Shaping a minibinder for a Rhynchospora DC-UbP/UBTD2 protein

The starting design is an 84-residue minibinder that rests its first two helices against a mostly helical patch of its target, a DC-UbP/UBTD2 N-terminal domain-containing protein from Rhynchospora. Every structure and binding effect described here is computed, not measured.

The target sequence, possibly one domain of the protein: MGCAGSTPSGAEETPKKLRKPKPWKHTEAITVEQLRQMRDEFWDTSPHYGGRKEIWDALKAATEADLSLAQAIIDSAGIIVSNPDLSLCYDALGNKYELPKFVLSEPTNLIRDS

The starting binder: GLSRAERNRLLKKLRRIILSAVLSQDLPPEEREEILENLLIELVDLTMESLDRFREKIQKYIPEGFFTKEEVEFIERFFREMRQ

Modelled complex:
């Protein structure tokens, strides 16, 4: 495929169509508040381990938006989507961004008392 | 006039400036999403006929203080050059 490990040169102009994540079940049922706390910790800590703040901010906004707006955000930020559910992305500098299931969607066994 | 490639580069930069300016503000999520929907999605199909209207939308949805001085200068250059 390319020599020297080059990435596909059309990735920055090829709009990858995003899709909704597959349903998943957490190992234990958790509440909405527990999920929010898990998400807050992820978004607060992950930028300290690498990547660019602008890209982390765009990813968070995309996970909170519907698919149409998420697509526009991802395209505008120049994010290279490896997995269409946003679980694996890169920026133009080659930084890798991995998003766990719990920031991408709600588990099927979520407890909705608040 | 600008070539197609030059126009695309200017559009990509404007999208990033708008996205960055809005996301750097501490806005309620609903307000942030309204701004981005009204501006980012329309930029995909910006035409000569819609250029002035889009400029008015930027002014309507994004307070002047959201942009740095350098970003304001780029926005002014963008509209000047896109009219070519």
């Amino acid at each position: 495929m390319g020599c020297a490990g080059s990435t596909p040169s059309g990735a920055e102009e090829t709009p990858k169509k995003l899709r909704k994540p597959k349903p998943w079940k957490h190992t234990e049922a958790i509440t909405v508040e527990q999920l929010r706390q898990m998400r807050d910790e992820f978004w607060d800590t992950s930028p300290h381990y690498g990547g660019r703040k602008e890209i982390w901010d765009a990813l968070k906004a995309a996970t909170e938006a519907d698919l149409s707006l998420a697509q526009a955000i991802i395209d505008s930020a120049g994010i290279i989507v490896s997995n269409p559910d946003l679980s694996l992305c890169y920026d133009a500098l080659g930084n890798k961004y991995e998003l766990p299931k719990f920031v991408l969607s709600e588990p099927t066994n979520l407890i909705r008392d608040s | 006039g600008l070539s197609r490639a030059e126009r695309n580069r200017l559009l990509k930069k404007l999208r990033r400036i708008i996205l960055s300016a809005v996301l750097s503000q501490d806005l309620p999520p609903e307000e942030r999403e309204e701004i981005l929907e009204n501006l980012l999605i329309e930029l995909v199909d910006l035409t000569m006929e819609s250029l002035d209207r889009f400029r008015e939308k930027i002014q309507k949805y994004i307070p002047e203080g959201f942009f740095t001085k350098e970003e304001v200068e780029f926005i002014e250059r963008f509209f000047r050059e896109m009219r070519q």

From binder helix 1, Arg15 lies against target Ser76, Leu19 covers target Ile73, Ser76 and Ala77, and Leu23 meets target Asp57 and Ala58. From helix 2, Glu33 touches target Leu69, Leu36 sits on target Ile73, and Leu40 spans target Ala72, Ile73 and Ser76. Binder Arg32 forms a salt bridge with target Glu64, while binder Arg16 and Glu37 lie near like charges, target Arg52 and Asp66 respectively. Each step alters the template, meaning the best design so far.

1. What do R15Q in helix 1 and N38D in helix 2 do together? Predicted affinity is much higher, and this design becomes the template. Binder Gln15 touches target Ser76 as the arginine did, position 38 has no lasting contact before or after, and binder Arg32 loses its salt bridge. These contacts do not explain the gain, and neither substitution can be credited alone.

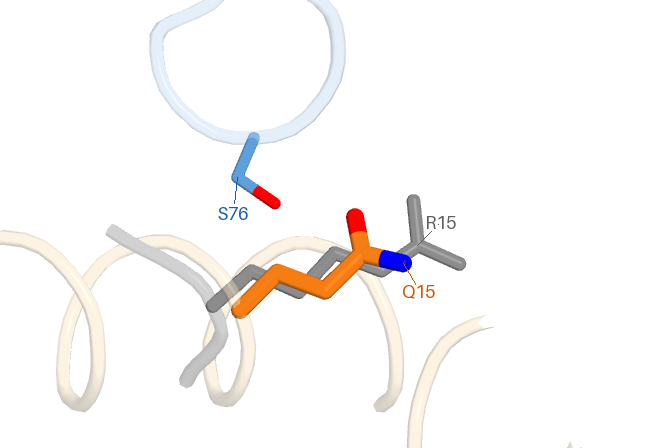
R15Q beside target Ser76, with the old side chain gray, the new one orange and the target blue. In every panel, a dashed line is a polar contact in that particular model; the text goes by what most predictions agree on, which may be fewer bonds.

2. How does the binder respond to Q15Y with L36S? It is far less likely to bind, by the model, and has no reliable placement. In the template, Gln15 meets target Ser76 and Leu36 covers target Leu69 and Ile73. Small, polar serine probably leaves those greasy side chains exposed, although the bulky tyrosine may also interfere.

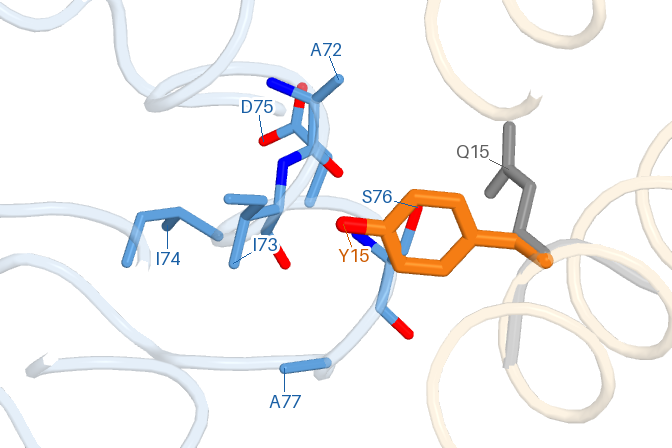
Q15Y overlaid on the template's pose, with target residues Ala72 through Ala77.

3. What if both helices change, through L19E and L36H? Predicted affinity is much lower, and no trustworthy complex emerges. Both binder leucines lie against target Ile73 in the template. Glutamate and histidine would have to shed water to occupy that nonpolar surface, a plausible source of the loss.

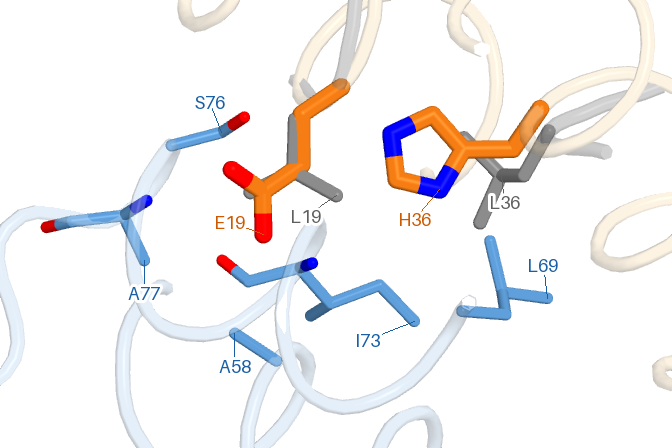
L19E and L36H on the template's pose, with target Ala58, Leu69, Ile73, Ser76 and Ala77.

4. Where do L36I and V44R, both in helix 2, lead? To far lower predicted affinity, with the binder's position uncertain. Isoleucine is still hydrophobic, but it branches nearer the backbone and may fit target Leu69 and Ile73 less well than leucine. Alternatively, a long, charged arginine may be disruptive where binder Val44 only grazes target Ala72.

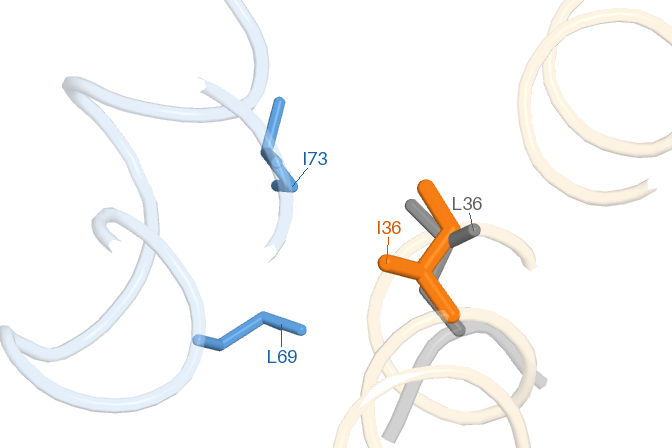
L36I superimposed on the template's pose, next to target Leu69 and Ile73.

5. What follows from pairing L19Y with E37R? The model finds binding much less likely and cannot settle on an arrangement. Replacing binder Glu37 with arginine could in principle relieve repulsion from target Asp66. Any such benefit may be outweighed by forcing a tyrosine ring into the space binder Leu19 fills against target Ile73, Ser76 and Ala77.

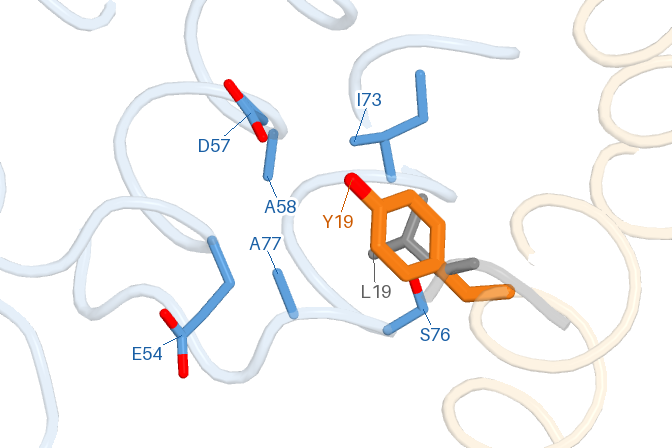
L19Y among target Glu54, Asp57, Ala58, Ile73, Ser76 and Ala77.

6. What does a proline in helix 2, E42P, do by itself? Predicted affinity is higher, and Pro42 joins the template. Neither residue at this position keeps contact with the target. Elsewhere, binder Glu37 now touches target Leu69, and binder Glu33 approaches the like charge of target Glu64. Proline often bends a helix, so a shift in helix 2 is a possible explanation.

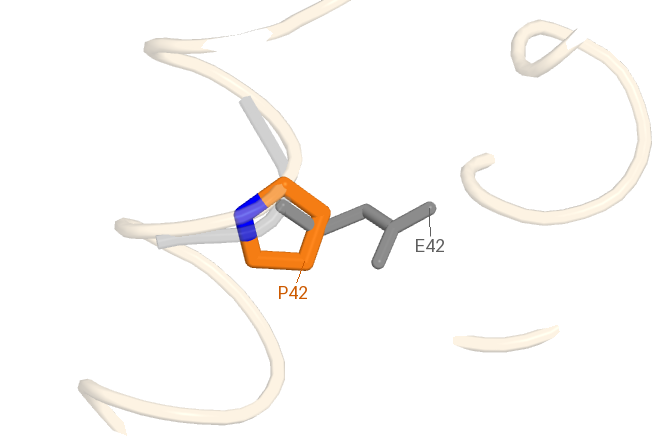
E42P, with no target residue near enough to be drawn.

7. How do two positive charges in helix 2, L36K and E37R, fare? By the model, this variant is much less likely to bind, and its docking is unresolved. Lysine puts a charge where binder Leu36 shields target Leu69 and Ile73, which is probably costly. The arginine could contribute too, since it replaces a glutamate that now leans on target Leu69.

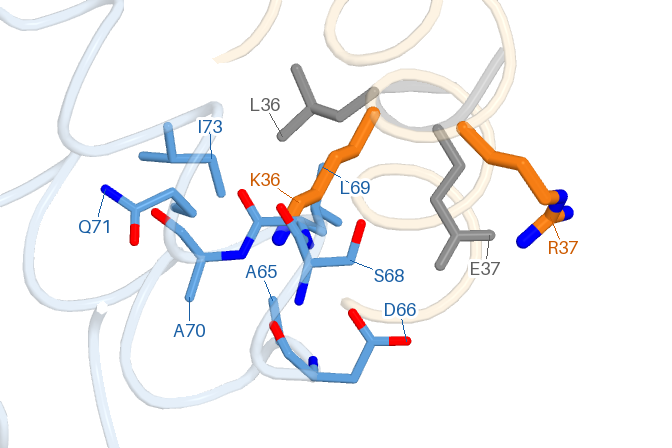
L36K and E37R on the template's pose, with target residues including Asp66, Leu69 and Ile73.

8. What happens when E6A and E33M remove a glutamate from each helix? Predicted affinity rises, and both substitutions are carried forward. Binder position 6 has no steady contact in either form. Binder Met33 keeps the glutamate's contact with target Leu69 and also lies along target Ala61, Glu64 and Ala65. Wider nonpolar contact without repulsion from target Glu64 plausibly helps, though E33M is not tested alone. Binder Glu37 meanwhile slips off target Leu69.

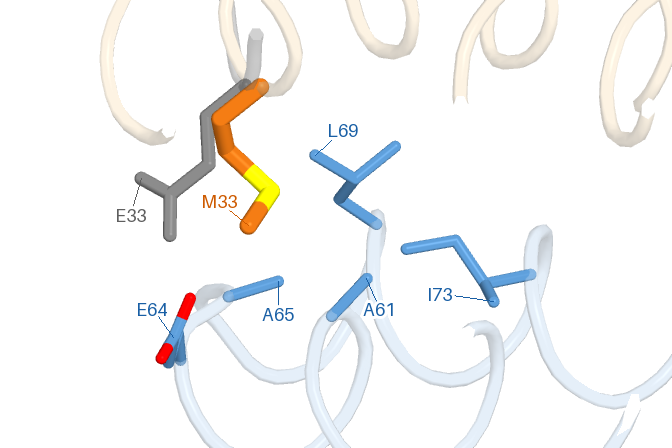
E33M with target Ala61, Glu64, Ala65, Leu69 and Ile73.

9. What comes of P29A with L36K, both in helix 2? Predicted affinity falls steeply, leaving no dependable bound structure. Binder Pro29 only brushes target Glu64, whereas Leu36 rests on target Leu69 and Ile73. With L36K also present in step 7, burial of the lysine's charge is the likelier cause.

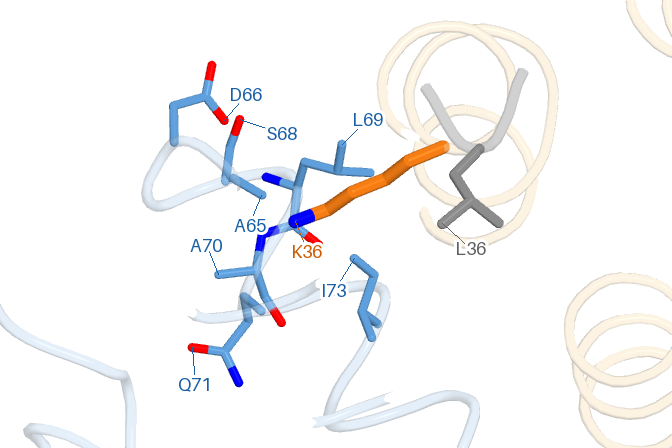
L36K laid onto the template's pose, near target residues including Ala65, Leu69 and Ile73.

10. How does L19Y behave alongside I41V in helix 2? The design is far less likely to bind, by the model. Binder Tyr19 retains the leucine's contacts with target Ile73 and Ser76 but loses Ala77. Binder Val41 touches target Leu69, as isoleucine did, and adds Ser68. Binder Glu37 and Val44 gain contacts, yet Leu23 leaves target Asp57 and Met33 leaves target Glu64 and Ala65. The larger ring may be tilting the binder.

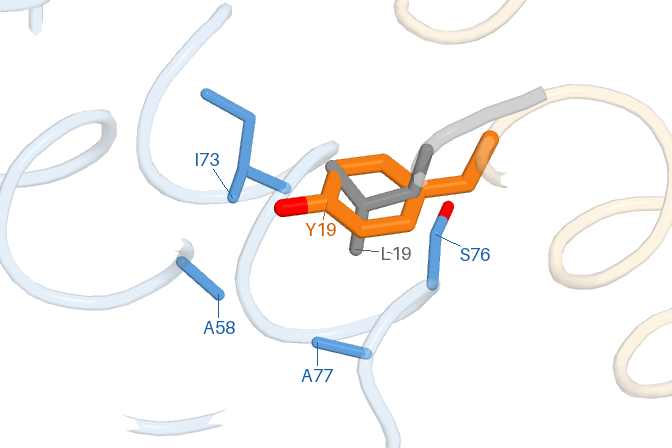
L19Y beside target Ala58, Ile73, Ser76 and Ala77.

11. What about L19M alone, one hydrophobic side chain for another? Predicted affinity is much lower. Binder Met19 meets target Ile73, Ser76 and Ala77 just as leucine does, and binder Arg16 gains a contact with target Ala77, so the contacts leave the loss unexplained. Perhaps leucine's compact, branched shape fits better than flexible methionine.

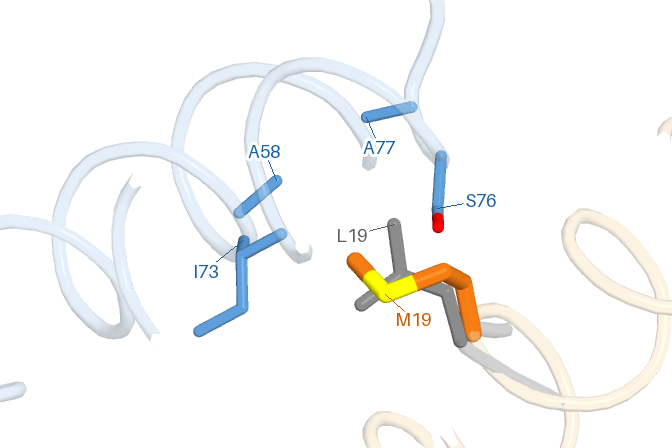
L19M with target Ala58, Ile73, Ser76 and Ala77.

12. What is the effect of M33R and I41S on helix 2? Binding becomes much less likely in the model. Binder Arg33 still reaches target Leu69 but gives up methionine's contacts with target Ala61, Glu64 and Ala65, and it forms no salt bridge. Binder Ser41 hardly reaches target Leu69, on which isoleucine rests. Both substitutions seem to thin the hydrophobic cover.

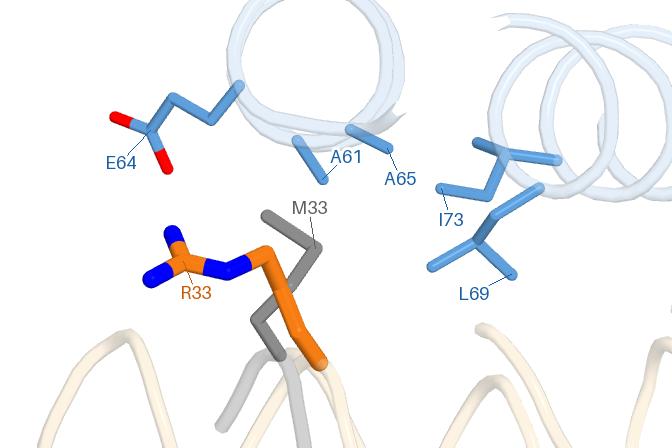
M33R near target Ala61, Glu64, Ala65, Leu69 and Ile73.

13. Which way does L36K with L40I move the prediction? Predicted affinity drops sharply, and the binder cannot be placed with confidence. The lysine again brings charge to target Leu69 and Ile73, which may be enough to explain it. Whether isoleucine could replace binder Leu40 on target Ala72 and Ile73 remains open.

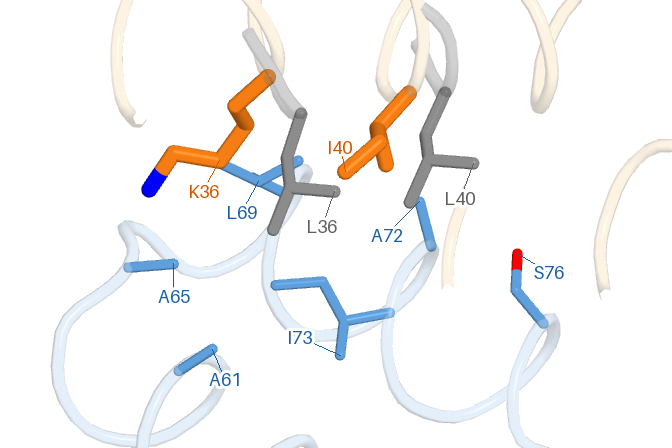
L40I and L36K on the template's pose, with target residues including Leu69, Ala72 and Ile73.

14. What do L23G in helix 1 and L40R in helix 2 produce? A design far less likely to bind, by the model, with no clear docking. Glycine removes the side chain that meets target Asp57 and Ala58 and may loosen the helix. Arginine introduces charge where binder Leu40 covers target Ala72 and Ile73. Either could account for the loss.

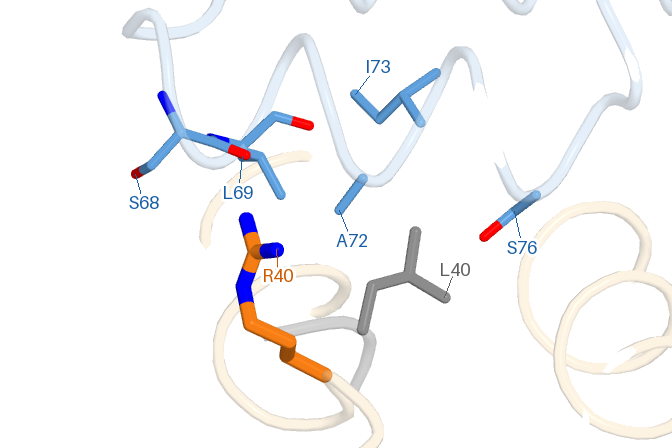
L40R overlaid on the template's pose, with target Ser68, Leu69, Ala72, Ile73 and Ser76.

15. How do the nonpolar substitutions Q15V and L40M compare with the template? Their combined predicted affinity is far lower, and the bound arrangement is uncertain. Valine suits helices less well than glutamine and removes a polar group beside target Ser76. Methionine may not reproduce the fit of binder Leu40 on target Ala72 and Ile73. The effects cannot be separated.

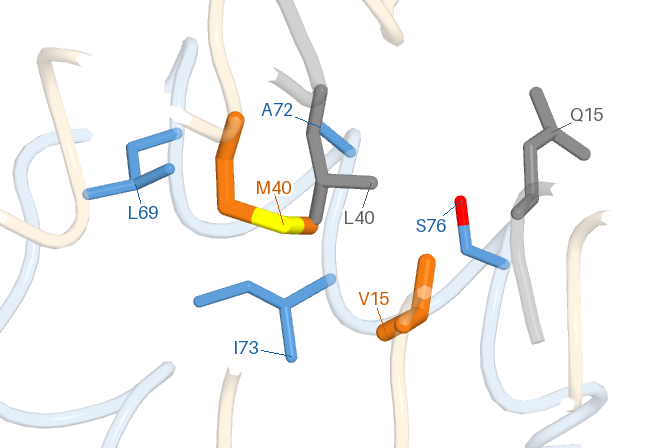
L40M and Q15V with target Leu69, Ala72, Ile73 and Ser76.

16. What if L19Y and L36Y put a tyrosine on each helix? The model rates binding as much less likely. Binder Tyr19 hydrogen-bonds to the backbone of target Glu54 and Ala58 and keeps target Ser76 and Ala77, but leaves Ile73. Binder Tyr36 holds target Ile73 and loses Leu69, while neighboring contacts rearrange. The new hydrogen bonds apparently cannot make up for the leucines' fit.

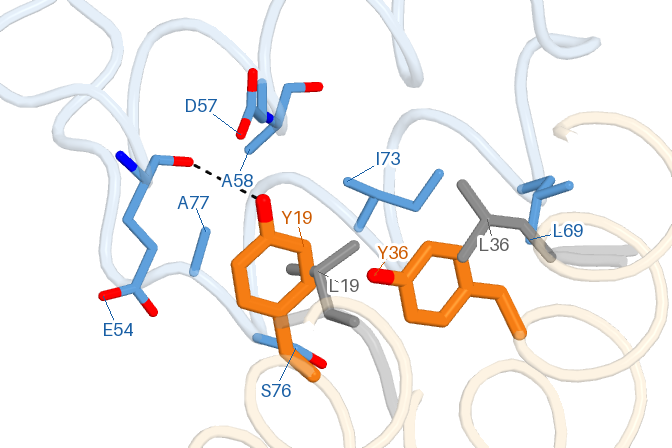
L19Y and L36Y with target Glu54, Asp57, Ala58, Leu69, Ile73, Ser76 and Ala77.

The best design overall is the template from step 8, which carries E6A, R15Q, E33M, N38D and E42P. Its predicted affinity is much higher than that of the start, and its interface is modelled with confidence.

Its sequence: GLSRAARNRLLKKLQRIILSAVLSQDLPPEERMEILEDLLIPLVDLTMESLDRFREKIQKYIPEGFFTKEEVEFIERFFREMRQ

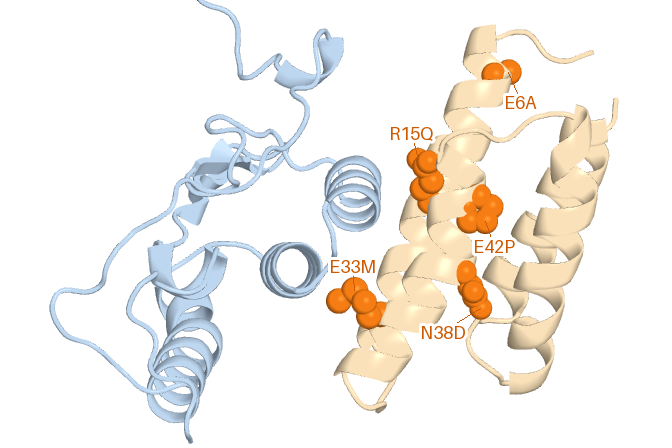
The whole final complex, with the target pale blue, the binder pale orange and side chains that differ from the start as orange spheres.

The predictions favor a close hydrophobic fit around target Leu69, Ala72 and Ile73, supplied by binder leucines at 19, 36 and 40. The evidence is most direct for Leu19, where even methionine lowers predicted affinity greatly; the other two change only in pairs. Around this center, the favored binder has Leu23 on target Asp57 and Ala58, Ile41 on target Leu69, neutral Gln15 by target Ser76, and a long, uncharged Met33 reaching target Ala61, Glu64, Ala65 and Leu69. Binder Pro42 helps without a steady contact of its own. The predictions argue against charged, polar or aromatic replacements for the central leucines, and suggest caution with both similar-sized hydrophobic swaps there and smaller side chains at binder positions 23 and 41.